The target is the Rus Holliday junction resolvase.

Target sequence: MISISVPLPAKELSPNARVHWRVKARATKSARENAFAAAIVHGKPMWKAASVLCVFTFKDKRSRDRDNLLSSLKAVFDGLADAGVVANDSALTYKPVEITAPDKANPRVVIYIEETK

Starting binder: GEEEEAVRIFQRAFEELVELLKKEGDPRKFSKKDKKKLRTIHSIFKSALRVMEELPGDDEYGEYTRSQFRAALSAANELLAKLAEKEAEEKQ

This is the structural model for those sequences.
């Protein structure tokens, strides 16, 4: 099992965001590179199939749209592939997201990755 | 200001970290030059995060920026921990 911590996705990465493509491309690159850097320390297992559990910690208890949380992490999953955890994100199966009690000091996403089969 | 400079310095250091890791992802295999570069990058991340943590406010920009800096610092800490493990093994 591998775990990594990444920032909460920038709002530009929401599927509902209305931003210039250049702004979204920059946010996408940043999220992908953050995930790459966080994951590379765990070696390159190149798992053929893996499950991911994404655990969100926000600063407060406000209601969040759960439907968009995983889609906002697309670049992060590409970063896992860049780091050699899996060959590409098609190898990933997604567990239902979890949301923790808030943490005002350290909002974040913790991603747990486990080989399946 | 101090905030803008911290963001600029952080972004440059993070780009250098990514380039370093693309060449070699295992810090135990780093050259002497690249090990020094990693330590410099780590120091920059710590300084930049300290500047951002001293700023007031709960605005989304500051919150996102601190989260980004914490994630980068965490990655650099893990890379340095791998280096420290190898160095300890070599001394025994």
């Amino acid at each position: 099992m591998i775990s990594i911590s990444v920032p909460l996705p920038a709002k530009e990465l929401s599927p509902n965001a209305r931003v210039h493509w250049r702004v979204k491309a920059r946010a996408t690159k940043s999220a992908r590179e953050n995930a790459f850097a966080a994951a590379i320390v765990h070696g390159k297992p190149m798992w053929k199939a893996a499950s991911v559990l994404c655990v969100f910690t926000f600063k407060d208890k406000r209601s969040r749209d759960r439907d968009n949380l995983l889609s906002s992490l697309k670049a992060v999953f590409d970063g896992l592939a860049d780091a050699g955890v899996v060959a590409n994100d098609s190898a990933l199966t997604y567990k239902p997201v979890e949301i923790t009690a808030p943490d005002k000091a350290n909002p974040r996403v913790v991603i747990y990755i486990e080989e399946t089969k | 200001g101090e905030e803008e400079e911290a963001v600029r310095i952080f972004q440059r250091a993070f780009e250098e970290l990514v380039e370093l890791l693309k060449k070699e992802g295992d810090p135990r295999k780093f050259s002497k030059k690249d090990k020094k570069k990693l330590r410099t990058i780590h120091s920059i991340f710590k300084s930049a995060l300290r500047v951002m943590e001293e700023l007031p406010g709960d605005d989304e920009y500051g919150e996102y920026t601190r989260s980004q800096f914490r994630a980068a610092l965490s990655a650099a800490n893990e890379l340095l921990a791998k280096l420290a493990e190898k160095e300890a093994e070599e001394k025994q």

Every structure and change in binding described here comes from prediction, not measurement.

With Glu63Met in place, the binder is predicted to roughly match the starting design. Methionine keeps glutamate's packing against target Lys59 and Pro107 but gives up the salt bridge to Lys59, suggesting that this charge pair adds little. The starting sequence remains the working design.

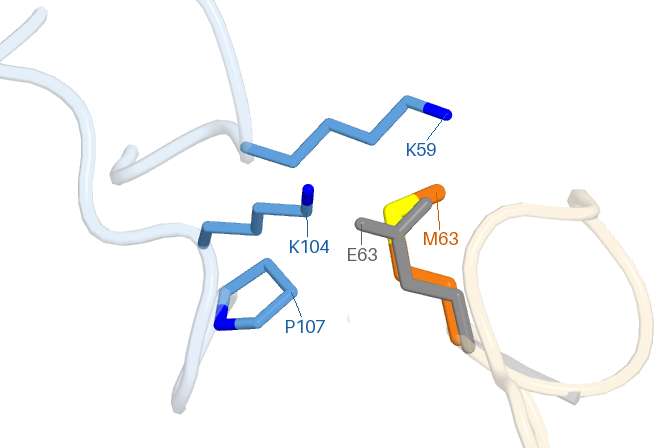
Glu63Met, with the old side chain gray, the new one orange, and target Lys59, Lys104 and Pro107 blue. These views use one predicted model apiece and draw its polar contacts as dashes; the text counts only contacts that most of the models share.

As a mutant of the working design, Leu21Tyr is a far weaker predicted binder. Leucine, on the binder's first helix, nestles against target Phe36, Ala37 and Ile40. Tyrosine may be too bulky or polar for this hydrophobic patch, though the mutant cannot be placed reliably enough to tell.

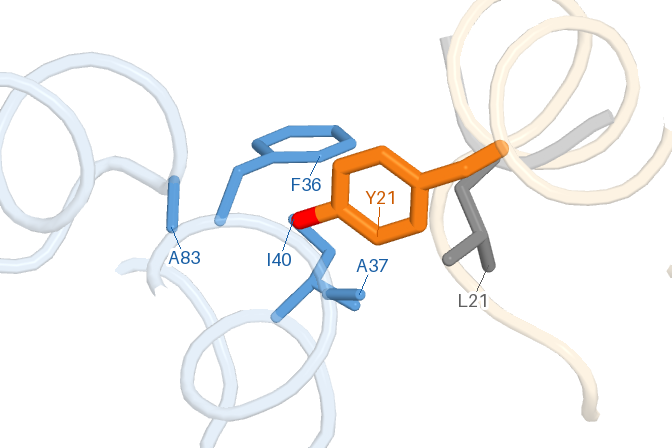
Leu21Tyr laid onto the earlier pose, beside target Phe36, Ala37 and Ile40.

With Phe14Gln/Leu79Gln installed, binding is expected to be poorer. Binder Phe14 lies against target Glu33, Asn34 and Ala37; glutamine keeps Glu33 and hydrogen-bonds to Asn34 but loses Ala37. Binder Gln79 only grazes target Val41, where leucine packed, and the pose shifts. Lost hydrophobic contact at either position could be responsible.

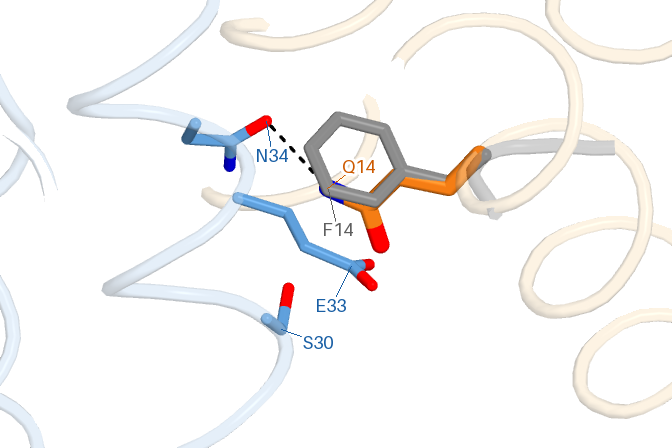
Phe14Gln, with the old binder laid onto the new pose, near target Ser30, Glu33 and Asn34.

With Tyr61His in place, the binder is predicted to outperform the working design. Neither side chain, on the binder's third helix, touches the target consistently, so the contacts do not explain the gain. His61 is carried forward.

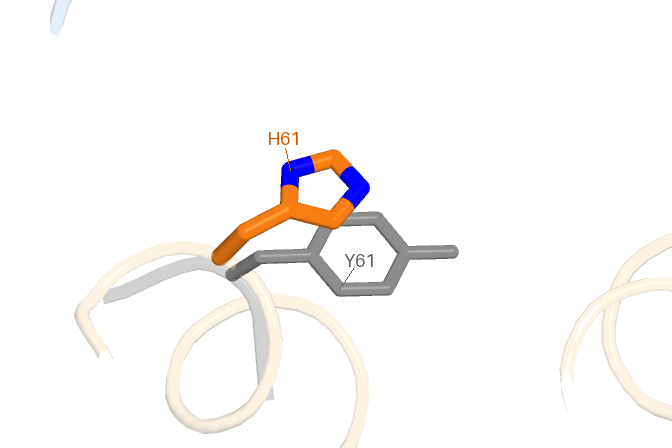
Tyr61His, with no target residue near enough to draw.

Arg70Glu/Ala71Lys is a much weaker binder in the prediction, with no dependable pose. In the working design, Arg70 hydrogen-bonds to the backbone of target Ala105, and Ala71 rests on target Pro7. Glutamate's side chain cannot donate that bond, and lysine may crowd the proline, but the two effects cannot be separated.

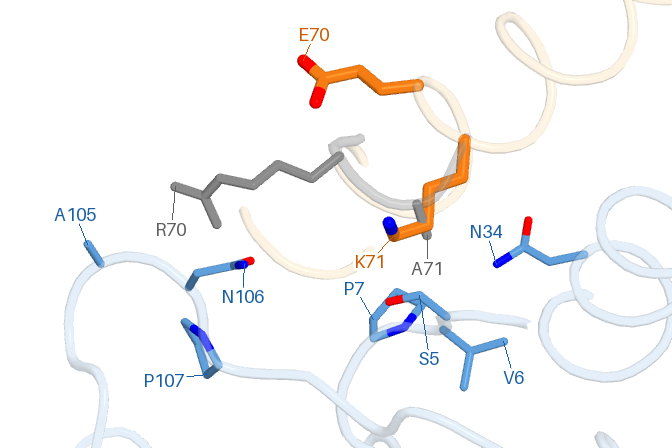
Arg70Glu/Ala71Lys near target Pro7, Ala105 and Asn106.

With Glu60Asp/Ala72His installed, the binder is expected to prove far inferior. Binder Asp60 retains the salt bridge to target Lys11 and adds one to Lys59, while binder His72 packs against and hydrogen-bonds to target Asn34, which alanine scarcely reached. These contacts leave the loss unexplained: a richer-looking interface need not fare better.

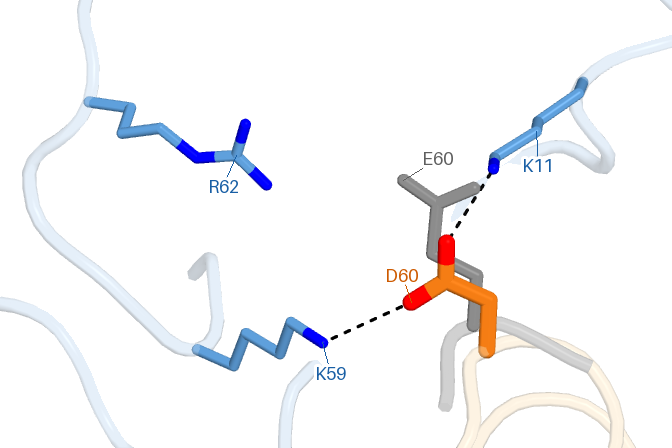
Glu60Asp beside target Lys11, Lys59 and Arg62.

Carrying Gly25Pro/Ser67Gly, the binder is predicted to underperform the working design. Proline, in a binder loop, gains packing against target Ile40 and Lys44, but Gly67 loses serine's hydrogen bond to the backbone of target Pro107. That loss, or altered backbone flexibility at either site, may outweigh the new packing.

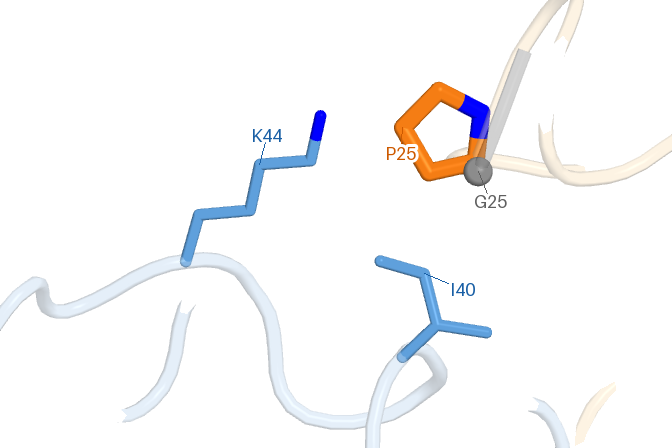
Gly25Pro beside target Ile40 and Lys44.

Tyr64Met/Ala72Tyr is a far weaker computed binder, and its position on the target is uncertain. It removes the ring resting on target Ala10 and puts a large one where alanine just brushed target Asn34. Both mutants that enlarge binder position 72 fare badly, hinting at limited room, though neither changes it alone.

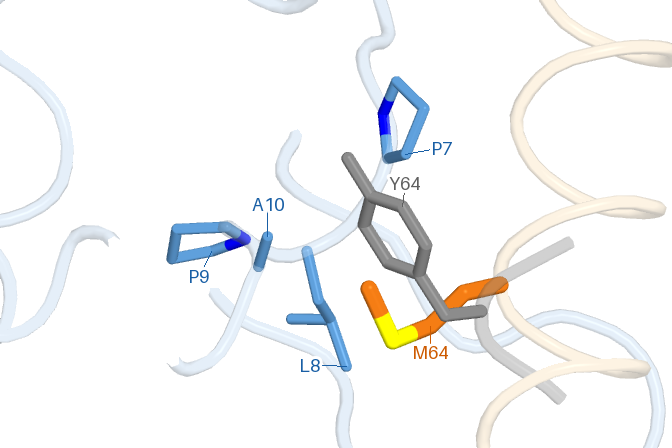
Tyr64Met near target Pro7, Leu8, Pro9 and Ala10.

With Gln68Leu installed, the binder is expected to prove inferior. Glutamine hydrogen-bonds to target Ser30, whereas leucine leans on target Pro7 and Asn34. Nonpolar contact seems a poor exchange for a hydrogen bond at this partly polar spot.

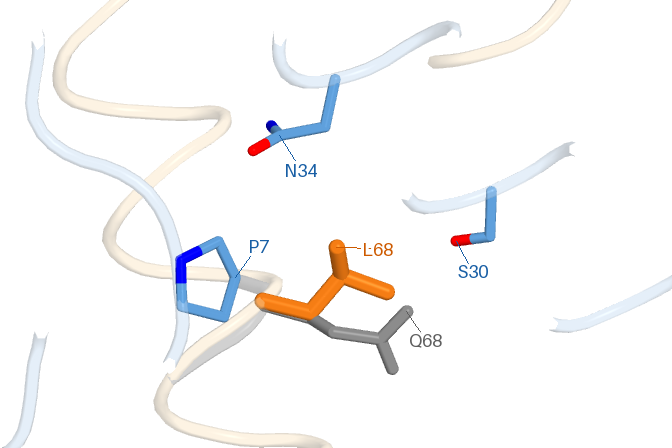
Gln68Leu among target Pro7, Ser30 and Asn34.

With Tyr64Phe in place, predicted binding falls short of the working design's. Both rings sit against target Ala10, so the contacts offer no explanation. Since only the hydroxyl is removed, that group appears to matter even without an evident partner.

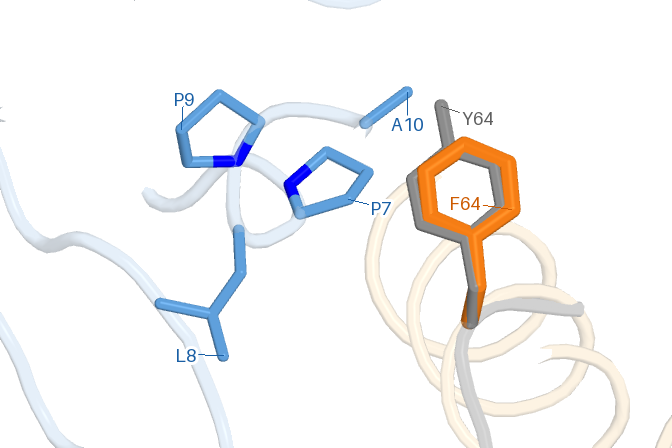
Tyr64Phe alongside target Pro7, Leu8, Pro9 and Ala10.

Leu21Phe/Glu63Met is modelled as a weaker binder. Phenylalanine keeps target Phe36 and Ile40 but trades Ala37 for Lys44 and Ala83, while Met63 loses touch with target Lys59. The binder shifts, and its Val18 and Lys22 come away from target Glu33 and Phe36. Because Glu63Met alone was about neutral earlier, the larger ring is the likelier cause.

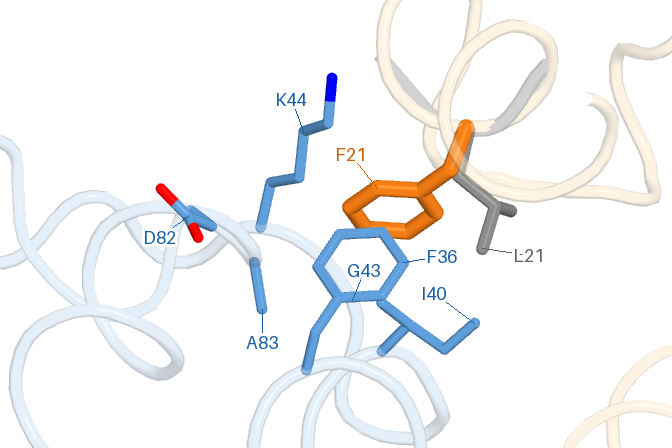
Leu21Phe, with the old binder laid onto the new pose, near target Phe36, Ile40, Lys44 and Ala83.

With Leu21Met/Arg70Glu installed, binding is expected to be far poorer, and no trustworthy pose emerges. The substitutions replace both the leucine on the target's hydrophobic patch and the arginine bonded to target Ala105. Both mutants containing Arg70Glu lose a definite pose, which casts suspicion on the charge reversal without isolating it.

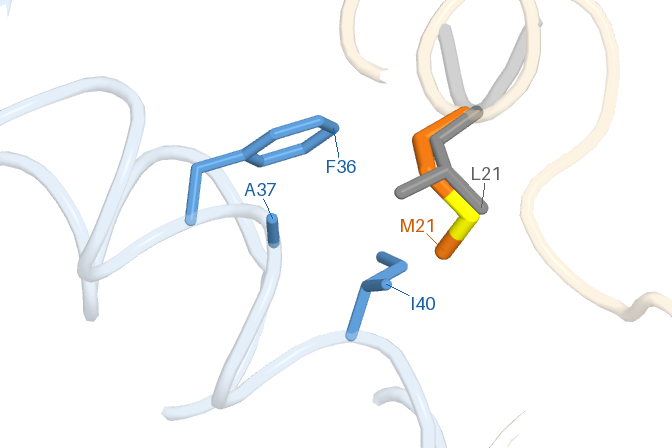
Leu21Met laid onto the earlier pose, beside target Phe36, Ala37 and Ile40.

With Ala71Asp/Ala75Thr in place, the binder is predicted to outperform the working design by a wide margin. Threonine hydrogen-bonds to the backbone of target Ala37, where alanine merely packed. Aspartate gives up packing on target Pro7 and only skims Ser5 through Pro7. Meanwhile binder Tyr64 moves from target Ala10 to Pro7 and hydrogen-bonds to Ser30 and Asn34. The new bonds plausibly drive the gain, but credit belongs to the pair, and both substitutions are kept.

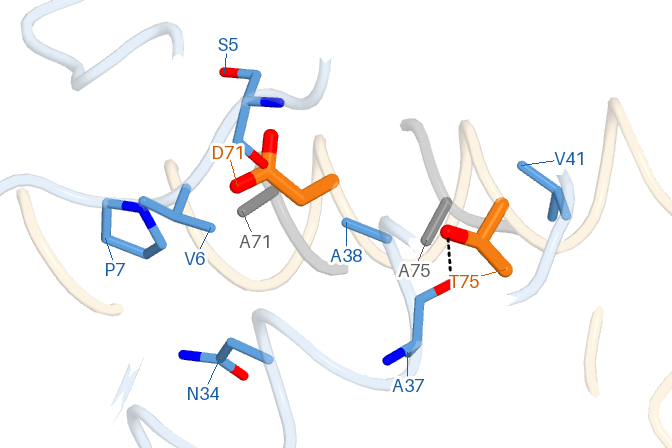
Ala71Asp/Ala75Thr with target Ser5, Pro7, Asn34 and Ala37.

As a mutant of this new working design, Phe69Gly/Glu78Gln is a stronger predicted binder. Binder position 69 has no lasting target contact before or after, and glutamine lies against target Val41 as glutamate did. The benefit may be indirect: binder Leu21 regains target Ala37, while binder Arg70 and Asp71 hydrogen-bond to target Asn106 and Ser5, respectively. Both substitutions are carried forward.

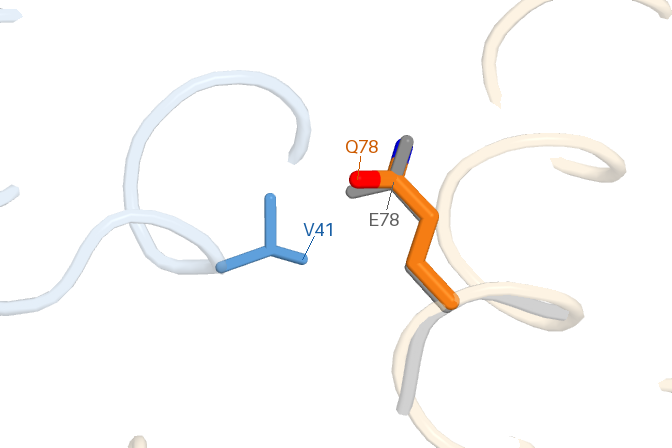
Glu78Gln beside target Val41.

With Thr75Leu installed, the binder is expected to prove far inferior. Leucine still touches target Ala37 but has no hydroxyl to bond with its backbone, and the hydrogen bonds to target Asn106 and Ser5 disappear too. This single substitution suggests that the small, polar threonine helps seat the binder's third helix.

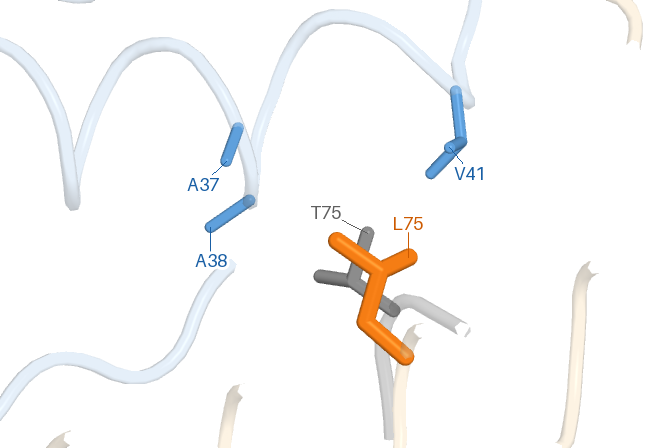
Thr75Leu near target Ala37, Ala38 and Val41.

With Gln68Thr/Arg70Gln in place, the binder is predicted to fall far below the working design. Binder Gln68, by now bonded to target Asn34, and binder Arg70, bonded to target Asn106, both give way to shorter side chains that lose those bonds. Binder Tyr64 and Asp71 also lose their bonds to target Asn34 and Ser5. New contacts with target Lys29 and Arg108 apparently cannot compensate, so reach may matter at one or both positions.

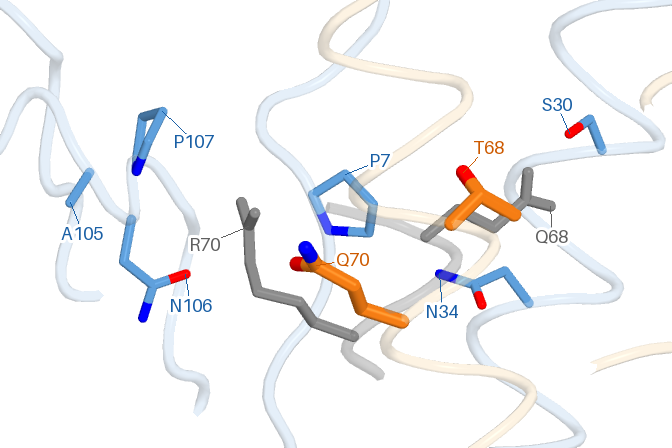
Gln68Thr/Arg70Gln with target Pro7, Asn34 and Asn106.

The best design overall carries Tyr61His/Phe69Gly/Ala71Asp/Ala75Thr/Glu78Gln. It is predicted to bind far better than the starting design, with a confidently modelled interface.

Final binder: GEEEEAVRIFQRAFEELVELLKKEGDPRKFSKKDKKKLRTIHSIFKSALRVMEELPGDDEHGEYTRSQGRDALSTANQLLAKLAEKEAEEKQ

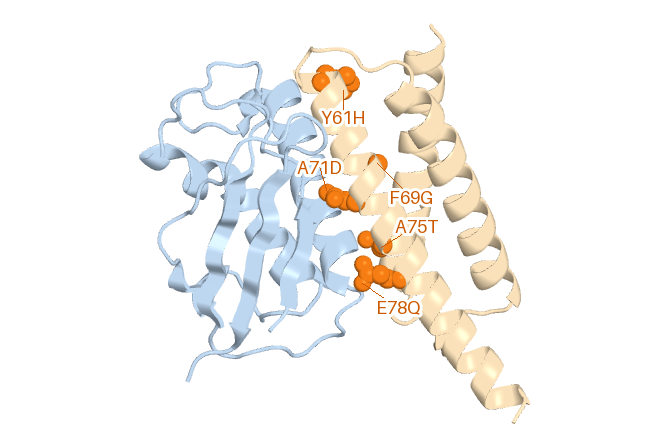
The final complex, with the target pale blue, the binder pale orange, and side chains that differ from the start as orange spheres.

For this target, the predictions favor hydrophobic packing beside a set of well-placed hydrogen bonds. On the binder's first helix, Phe14, Val18, Leu21 and Lys22 cover target Glu33, Phe36, Ala37 and Ile40, with leucine preferred over aromatic rings at position 21. On its third helix, Gln78, Leu79 and Lys82 gather around target Val41. Making binder positions 14 and 79 polar together is disfavored.

The favored hydrogen bonds come from a small hydroxyl-bearing residue at binder position 75 for the backbone of target Ala37, tyrosine at 64 for target Ser30 and Asn34, glutamine at 68 for target Asn34, arginine at 70 for target Asn106, and aspartate at 71 for target Ser5. Binder Glu60 and Glu63 pair with target Lys11 and Lys59, though the latter bridge seems dispensable. Histidine is preferred to tyrosine at binder position 61, for reasons the contacts do not reveal.

The predictions argue against nonpolar replacements at binder positions 64, 68 and 75. More tentatively, since the evidence comes from paired substitutions, they also discourage glycine at 67, a negative charge at 70 and bulky side chains at 72.